Client: The target is an ArsR family transcriptional regulator from Methanobacteriaceae.

Target sequence: MKSCEIGGKNPNCDQIKRLKKITSEMPGDDEIYKDSETIKALADPTRLKIVYLLRYGELCVCEIMEALEKPQATVSHHLNILKNAGFLKWRKEGVWTHYRLSNSKIHENINELLKNH

Starting binder: SNDDADDDDDNLPLPPDMQEMGLDMAKDVIAENGGKVTAKVREQIRKIIFQFGPNDPEYKAKVAAIVAAASD

Backbone model:
Amino acid sequence: MKSCEIGGKNPNCDQIKRLKKITSEMPGDDEIYKDSETIKALADPTRLKIVYLLRYGELCVCEIMEALEKPQATVSHHLNILKNAGFLKWRKEGVWTHYRLSNSKIHENINELLKNH
Amino acid sequence: SNDDADDDDDNLPLPPDMQEMGLDMAKDVIAENGGKVTAKVREQIRKIIFQFGPNDPEYKAKVAAIVAAASD
């Protein structure tokens, strides 16, 4: 960053100083990239519906398939994306897998984000 | 919309970590039944295949190899 000496009393000097402070306090590039990939996991209509379906508790994979009216391969694909992004946890019950939101506030937080658009 | 076109694909390959989950569940069912592949075990394995990759030939071949190893 050049000094604030350009043009003497440069009206942008305080703003440039604030921007340098902001950029020095940003998470590193790797963390920003990971956060971007996590947000991308929600950027799909089917994945948002899955989050919505799970707001009150777990569902088995068959219940999710039935509610979405989607083929198994598609549902497994979306569940995997959400799980790897950290939005879902799963457990085995007999021979069936059950999925739940990893944090009970996830649905509420997504709603707050979308409320004003 | 165009965003939903991939959502109806029956032929998506099972992601590797989901494949591992499904293979482990198949192994567990056999182990829970004394390492034997009875009619009950085969029915349970069919339910596992349905959940993970009923249209994925690679996944089904790996499950079949697990069943064959336990049967022999």

Consultant: All structures and binding outcomes here are computational estimates, and none has been measured.

Client: Do D10→A and N55→H make this a better binder?

Consultant: Yes, they are predicted to. Binder loop position 10 rests against target P71 as either aspartate or alanine, while loop position 55 has no lasting target contact in either form. Removing a charge from a very acidic stretch may help, but neither mutation can be credited alone. This candidate becomes the parent, the design to build on.

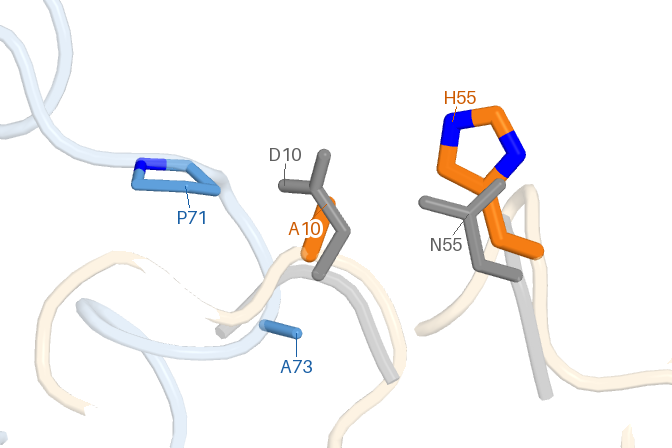
D10→A and N55→H with target P71 and A73, showing old side chains in gray, new ones in orange and target residues in blue. Here and below, any dashes link polar atoms that lie close in one sampled model; only those that persist from model to model count as bonds in the text.

Client: In the model, do M21→Q and P54→I tighten or loosen the complex?

Consultant: They loosen the modelled complex greatly, so the parent stays. Binder M21, in helix 1, lies against target K83 and W90, and the binder's loop residue P54 meets target Q72. The candidate has no reliable placement. Polar glutamine may suit the tryptophan poorly, or the loop may need proline's rigidity.

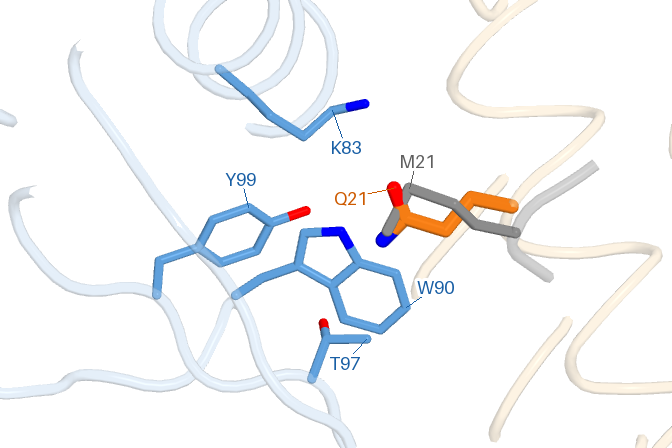
M21→Q with target K83, W90, T97 and Y99.

Client: Do P15→H and Q51→S improve binding, or are they a liability?

Consultant: They're a severe predicted liability and are dropped. The binder's loop residue P15 touches target N80. Binder Q51, in helix 2, hydrogen-bonds to the backbone of target V95 and T97, and to the T97 side chain. Serine is probably too short for those bonds, though the candidate's pose is too uncertain to show what fails.

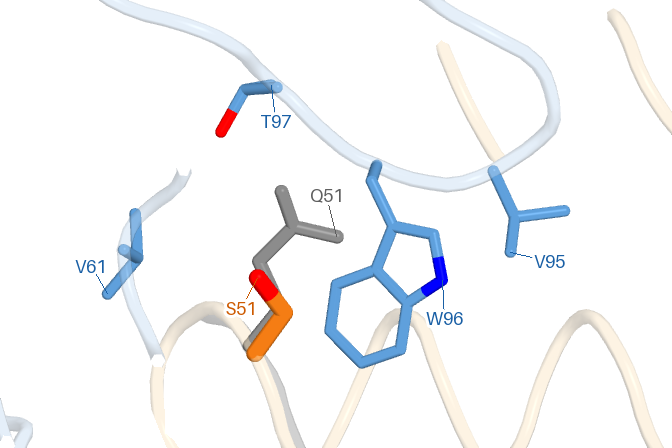
Q51→S with target V61, V95, W96 and T97.

Client: Suppose I introduce M21→P and D28→K. What happens to binding?

Consultant: Predicted binding falls sharply, with no convincing complex, and the parent stands. Proline removes the methionine lying against target K83 and W90 and probably disrupts helix 1. In the same helix, binder D28 only grazes target K92, but lysine there could bring two positive charges together.

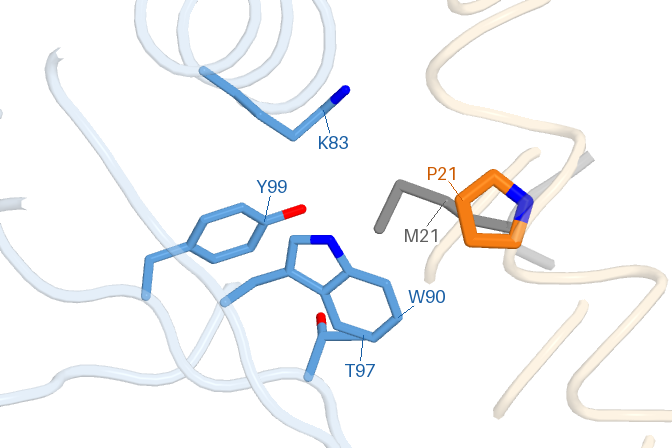
M21→P with target K83, W90, T97 and Y99.

Client: Are M25→L and F50→D neutral as far as binding goes?

Consultant: No, they're predicted to be highly detrimental, and neither is kept. Binder M25, in helix 1, nestles among target K92, V95 and T97, while F50, in binder helix 2, leans on target W96. The candidate cannot be placed with confidence. Branched leucine may fit badly, and aspartate is probably a poor substitute for a ring beside tryptophan.

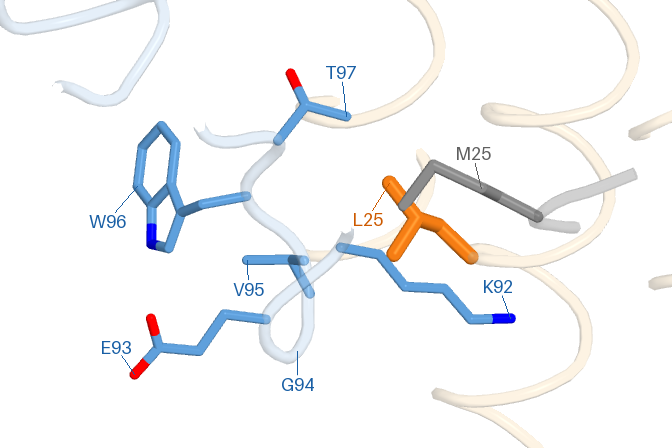
M25→L with target K92, V95, W96 and T97.

Client: Does F50→Y alone make a better binder?

Consultant: Yes, in the prediction it does, and this is the new parent. Tyrosine preserves the contact with target W96, and binder Q51 gains one with target V61. The new hydroxyl shows no hydrogen bond to the target here, so the benefit may come from a subtle adjustment in packing.

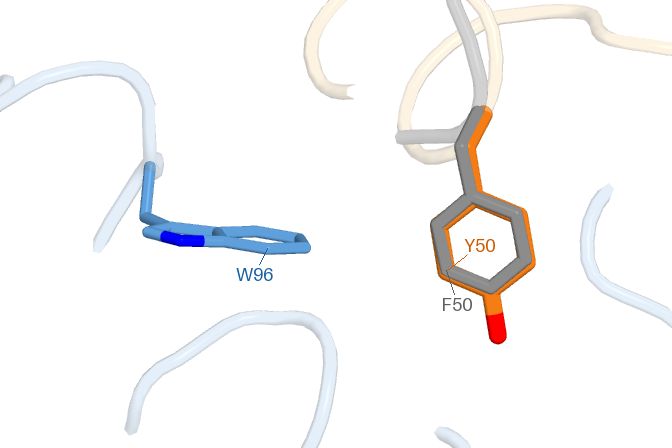
F50→Y with target W96.

Client: Do V29→W and R46→G tighten or loosen the modelled complex?

Consultant: They loosen it in the model, so the parent stays. In binder helix 1, V29 only brushes target V95, whereas tryptophan reaches both G94 and V95. Position 46, in helix 2, has no stable target contact either way. Elsewhere, binder D8 loses its salt bridge to target K70, and binder Y50 leaves target W96. Those losses may outweigh the added packing.

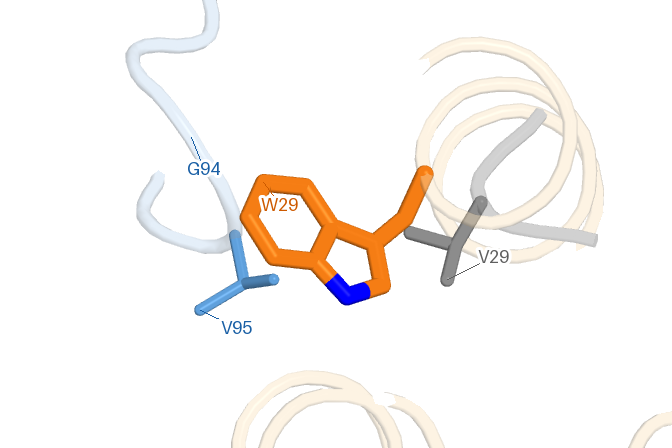
V29→W with target G94 and V95.

Client: Is V29→W paired with Y59→F an improvement or a liability?

Consultant: It improves predicted binding, and both mutations carry forward. Binder W29 again covers target G94 and V95, where glycine's lack of a side chain plausibly leaves room for a broad ring. Position 59, in helix 3, makes no consistent target contact before or after. Binder M25 now also reaches target W96. Binder Y50 gains packing and a hydrogen bond with target Q72, while binder Q51 and F52 lose their backbone bonds to it. The gain belongs to the pair of mutations.

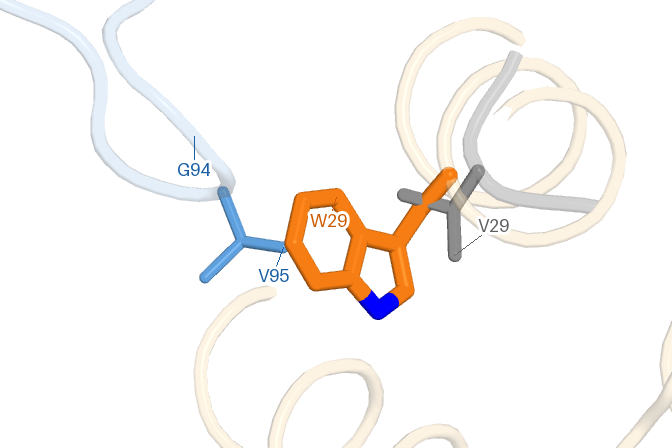
V29→W with target G94 and V95.

Client: If I now introduce R46→G and S71→A, what happens to binding?

Consultant: Predicted binding increases, making this candidate the parent. Neither position 46 in helix 2 nor 71 in helix 3 engages the target before or after, so contacts don't explain it. Alanine may stabilize its helix. R46→G has now appeared in both a loss and a gain, so its own effect is unclear.

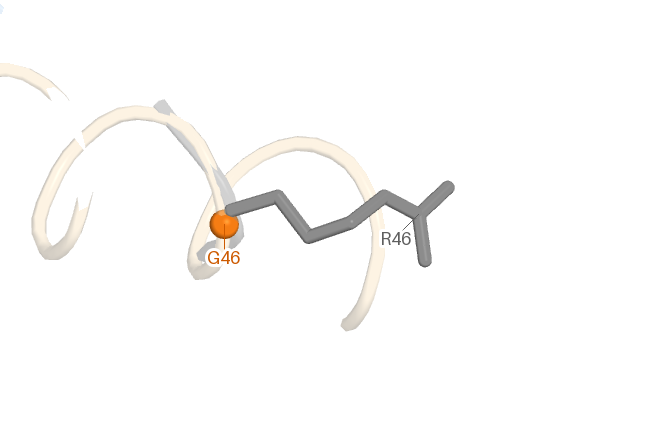
R46→G, with no target residue near enough to draw.

Client: Is Q51→T a neutral change?

Consultant: No, it's very detrimental in the prediction and is discarded. Binder Q51 fits against target V61 and W96 and hydrogen-bonds to the target's V95 and T97 backbone and T97 side chain. With threonine, no dependable pose emerges. This single mutation suggests that glutamine's reach and amide group matter, which also fits the earlier result with serine.

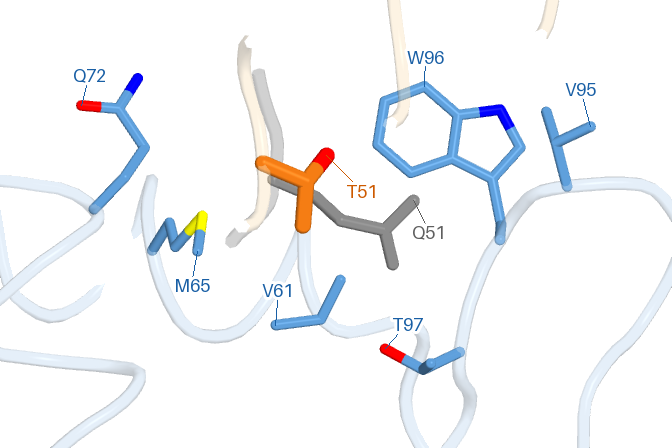
Q51→T with target V61, V95, W96 and T97.

Client: Does D28→E make this a better binder?

Consultant: No, predicted binding is about the same, and D28 stays. Both side chains touch target K92 from helix 1, and the longer glutamate adds a salt bridge. The cost of shedding water and ordering flexible side chains may cancel that attraction.

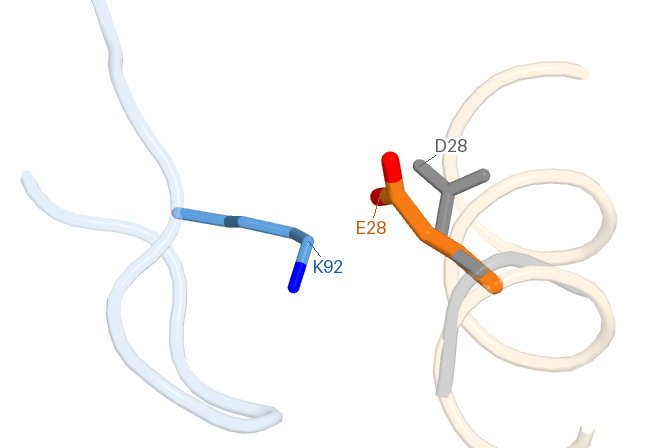
D28→E with target K92.

Client: Does D8→E tighten or loosen the complex?

Consultant: It loosens the computed complex, so D8 is retained. This binder loop aspartate forms a salt bridge with target K70, whereas glutamate finds no steady partner. Neighboring binder D7 also loses its hold on target T46 and K70. New contacts elsewhere, including binder D9 with target H77 and binder Y50 with target M65, apparently don't compensate. With the charge unchanged, side-chain length seems to matter.

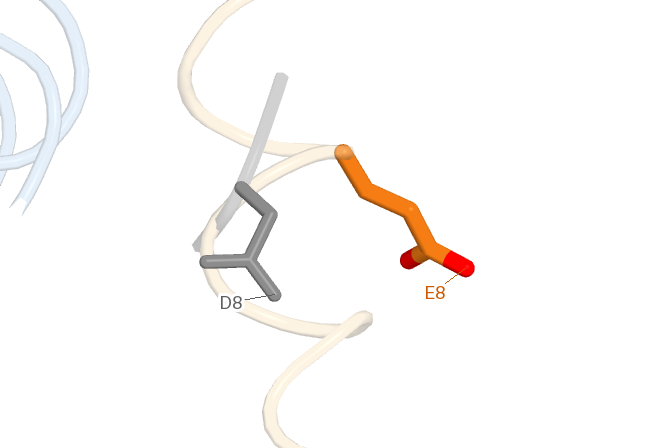
D8→E, with no target residue near enough to draw.

Client: Does N2→D improve binding, or is it a liability?

Consultant: Neither; it's predicted to be roughly neutral, and the parent is unchanged. N2, in the binder's opening loop, touches target H77 and makes a backbone hydrogen bond with it. Aspartate gives up both interactions, which suggests they contribute little.

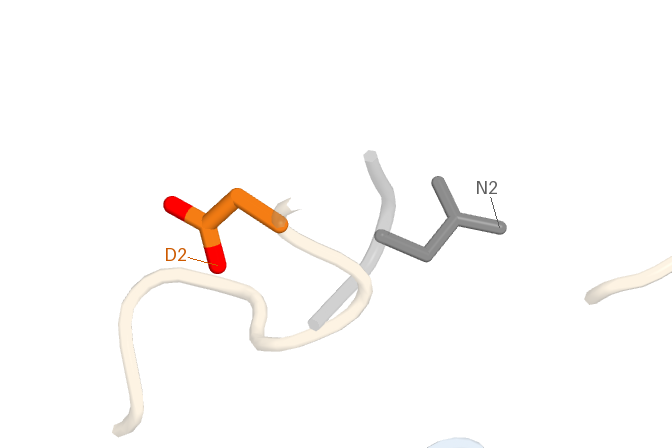
N2→D, with no target residue near enough to draw.

Client: What happens to binding if I introduce D7→L and M21→F?

Consultant: It's expected to drop steeply, so neither is adopted. The binder's loop residue D7 hydrogen-bonds to target T46 and H78 and pairs with target K70, despite the like charge of target D44 nearby. Leucine's side chain can make none of those bonds. Binder M21 now lies against target W90 and T97, where a rigid ring may not fit. The candidate lacks a trustworthy pose, and either mutation could be responsible.

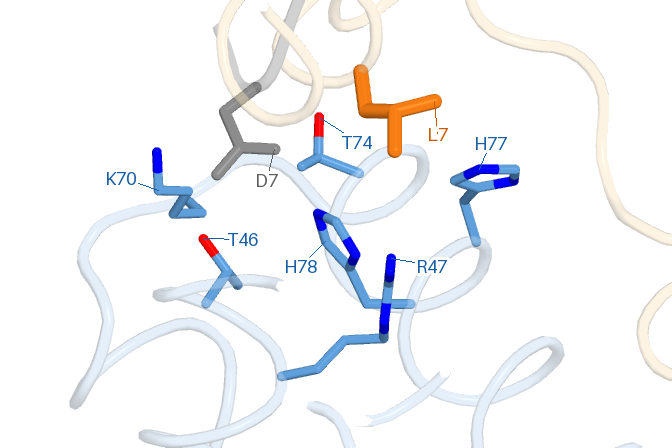
D7→L with target T46, K70, T74 and H78.

Client: Are L14→I and Y50→M neutral?

Consultant: No, they weaken predicted binding, and the parent stays. The binder's loop residue L14 just skims target S76, and isoleucine loses even that. Methionine at 50 gives up tyrosine's packing against target W96 and its hydrogen bond to target Q72, which it now hardly reaches. Contacts also shift elsewhere, but losing the aromatic side chain seems the likelier cause.

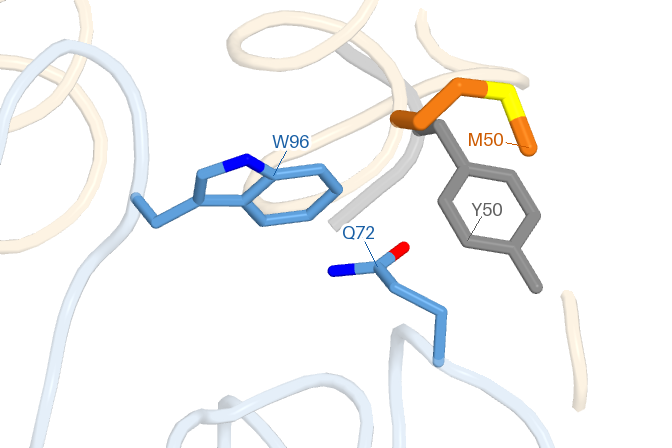
Y50→M with target Q72 and W96.

Client: Do L12→M and L14→G make a better binder?

Consultant: No, a far worse one by prediction, with no well-defined complex, so both are dropped. In the parent's loop, L12 sits against A73, T74 and H77 on a target helix. Methionine may match that patch less well. Binder L14 has little target contact, but glycine there could leave the loop too flexible.

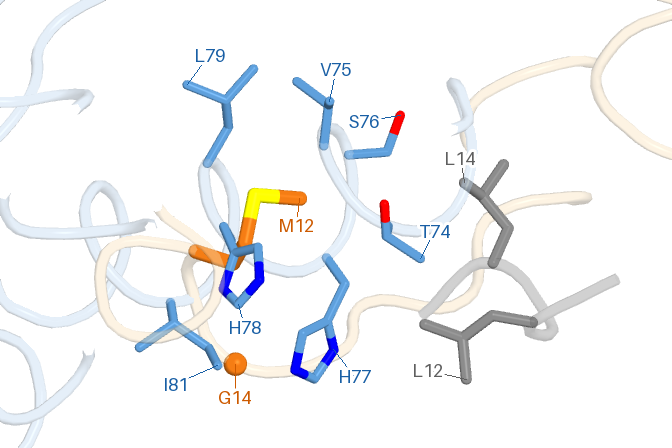
L12→M and L14→G with target T74, S76, H77 and H78.

Client: Do N11→D and M21→I tighten or loosen the complex?

Consultant: They loosen it drastically in the model, leaving its arrangement uncertain, and aren't kept. Binder N11 has no regular target contact, though aspartate adds charge to an already acidic loop. Isoleucine at 21 is hydrophobic but branches near the backbone, so it may not reach target W90 and T97 as methionine does.

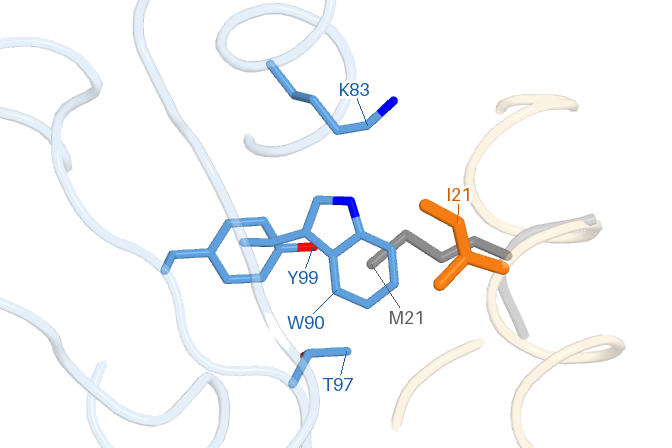
M21→I with target K83, W90, T97 and Y99.

Client: Do W29→V and K47→E improve binding, or are they a liability?

Consultant: They're a major predicted liability, yielding no credible pose, and the parent stands. Valine removes the ring covering target G94 and V95. Binder K47, in helix 2, lies along target V95 and W96, and glutamate shortens that side chain and reverses its charge. Earlier parents dock with V29, which casts suspicion on K47→E without isolating it.

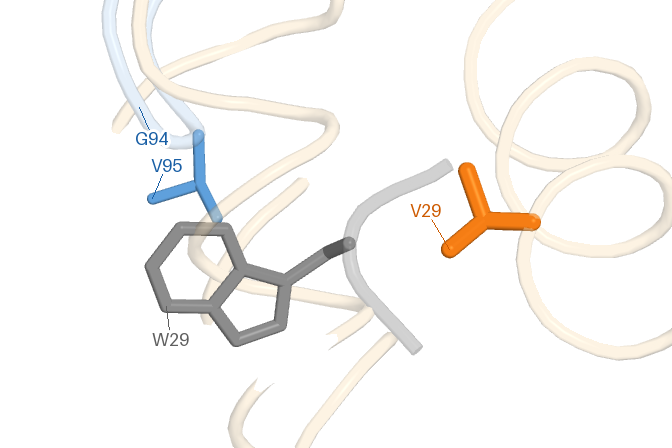
W29→V with target G94 and V95.

Client: Suppose I introduce L12→P and Q44→R. What happens to binding?

Consultant: Computed binding decreases greatly, with no clear docking position, so neither carries forward. Proline could bend the binder loop away from target A73, T74 and H77. Binder Q44, in helix 2, touches target V95, where a larger, charged arginine may be awkward.

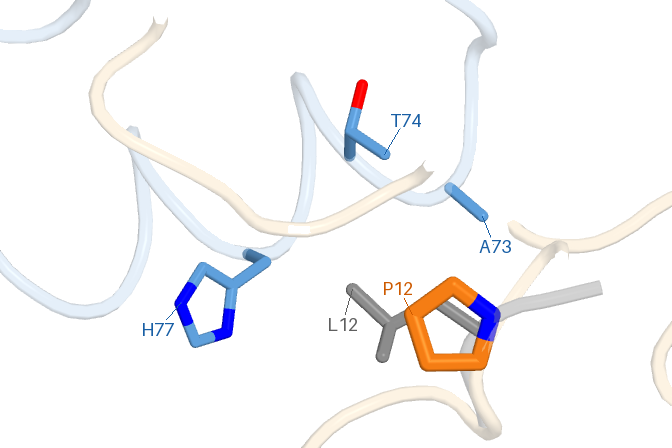
L12→P with target A73, T74 and H77.

Client: Which design comes out best overall?

Consultant: The current parent, carrying D10→A, V29→W, R46→G, F50→Y, N55→H, Y59→F and S71→A. It is predicted to bind far better than the starting design, with a confidently modelled interface.

Final binder: SNDDADDDDANLPLPPDMQEMGLDMAKDWIAENGGKVTAKVREQIGKIIYQFGPHDPEFKAKVAAIVAAAAD

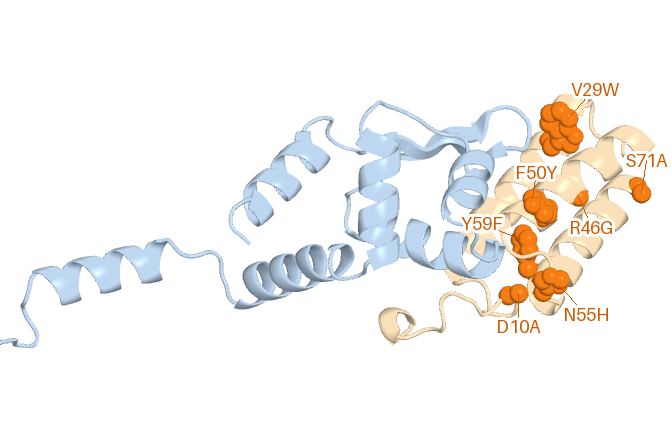
The whole final complex, with the target pale blue, the binder pale orange and side chains that differ from the start as orange spheres.

Client: What does this target want from a binder?

Consultant: The predictions favor broad packing over the target's W90 to T97 stretch, supplied by the binder's flexible M21 and M25, large W29, long K47 and aromatic Y50. Within that patch, they favor glutamine at binder position 51 to hydrogen-bond with the target backbone. In the binder's opening loop, they favor short acidic side chains at 7 and 8 beside target K70, and leucine at 12 against the target helix.

The clearest evidence is for D8, Y50 and Q51, where single mutations isolate the effect; the other preferences are inferred from pairs. The predictions argue against shortening Q51, lengthening D8, removing the ring at 50, replacing M21 or putting proline at 12. An extra salt bridge to target K92 brings no clear predicted gain, so an added contact need not mean a better design.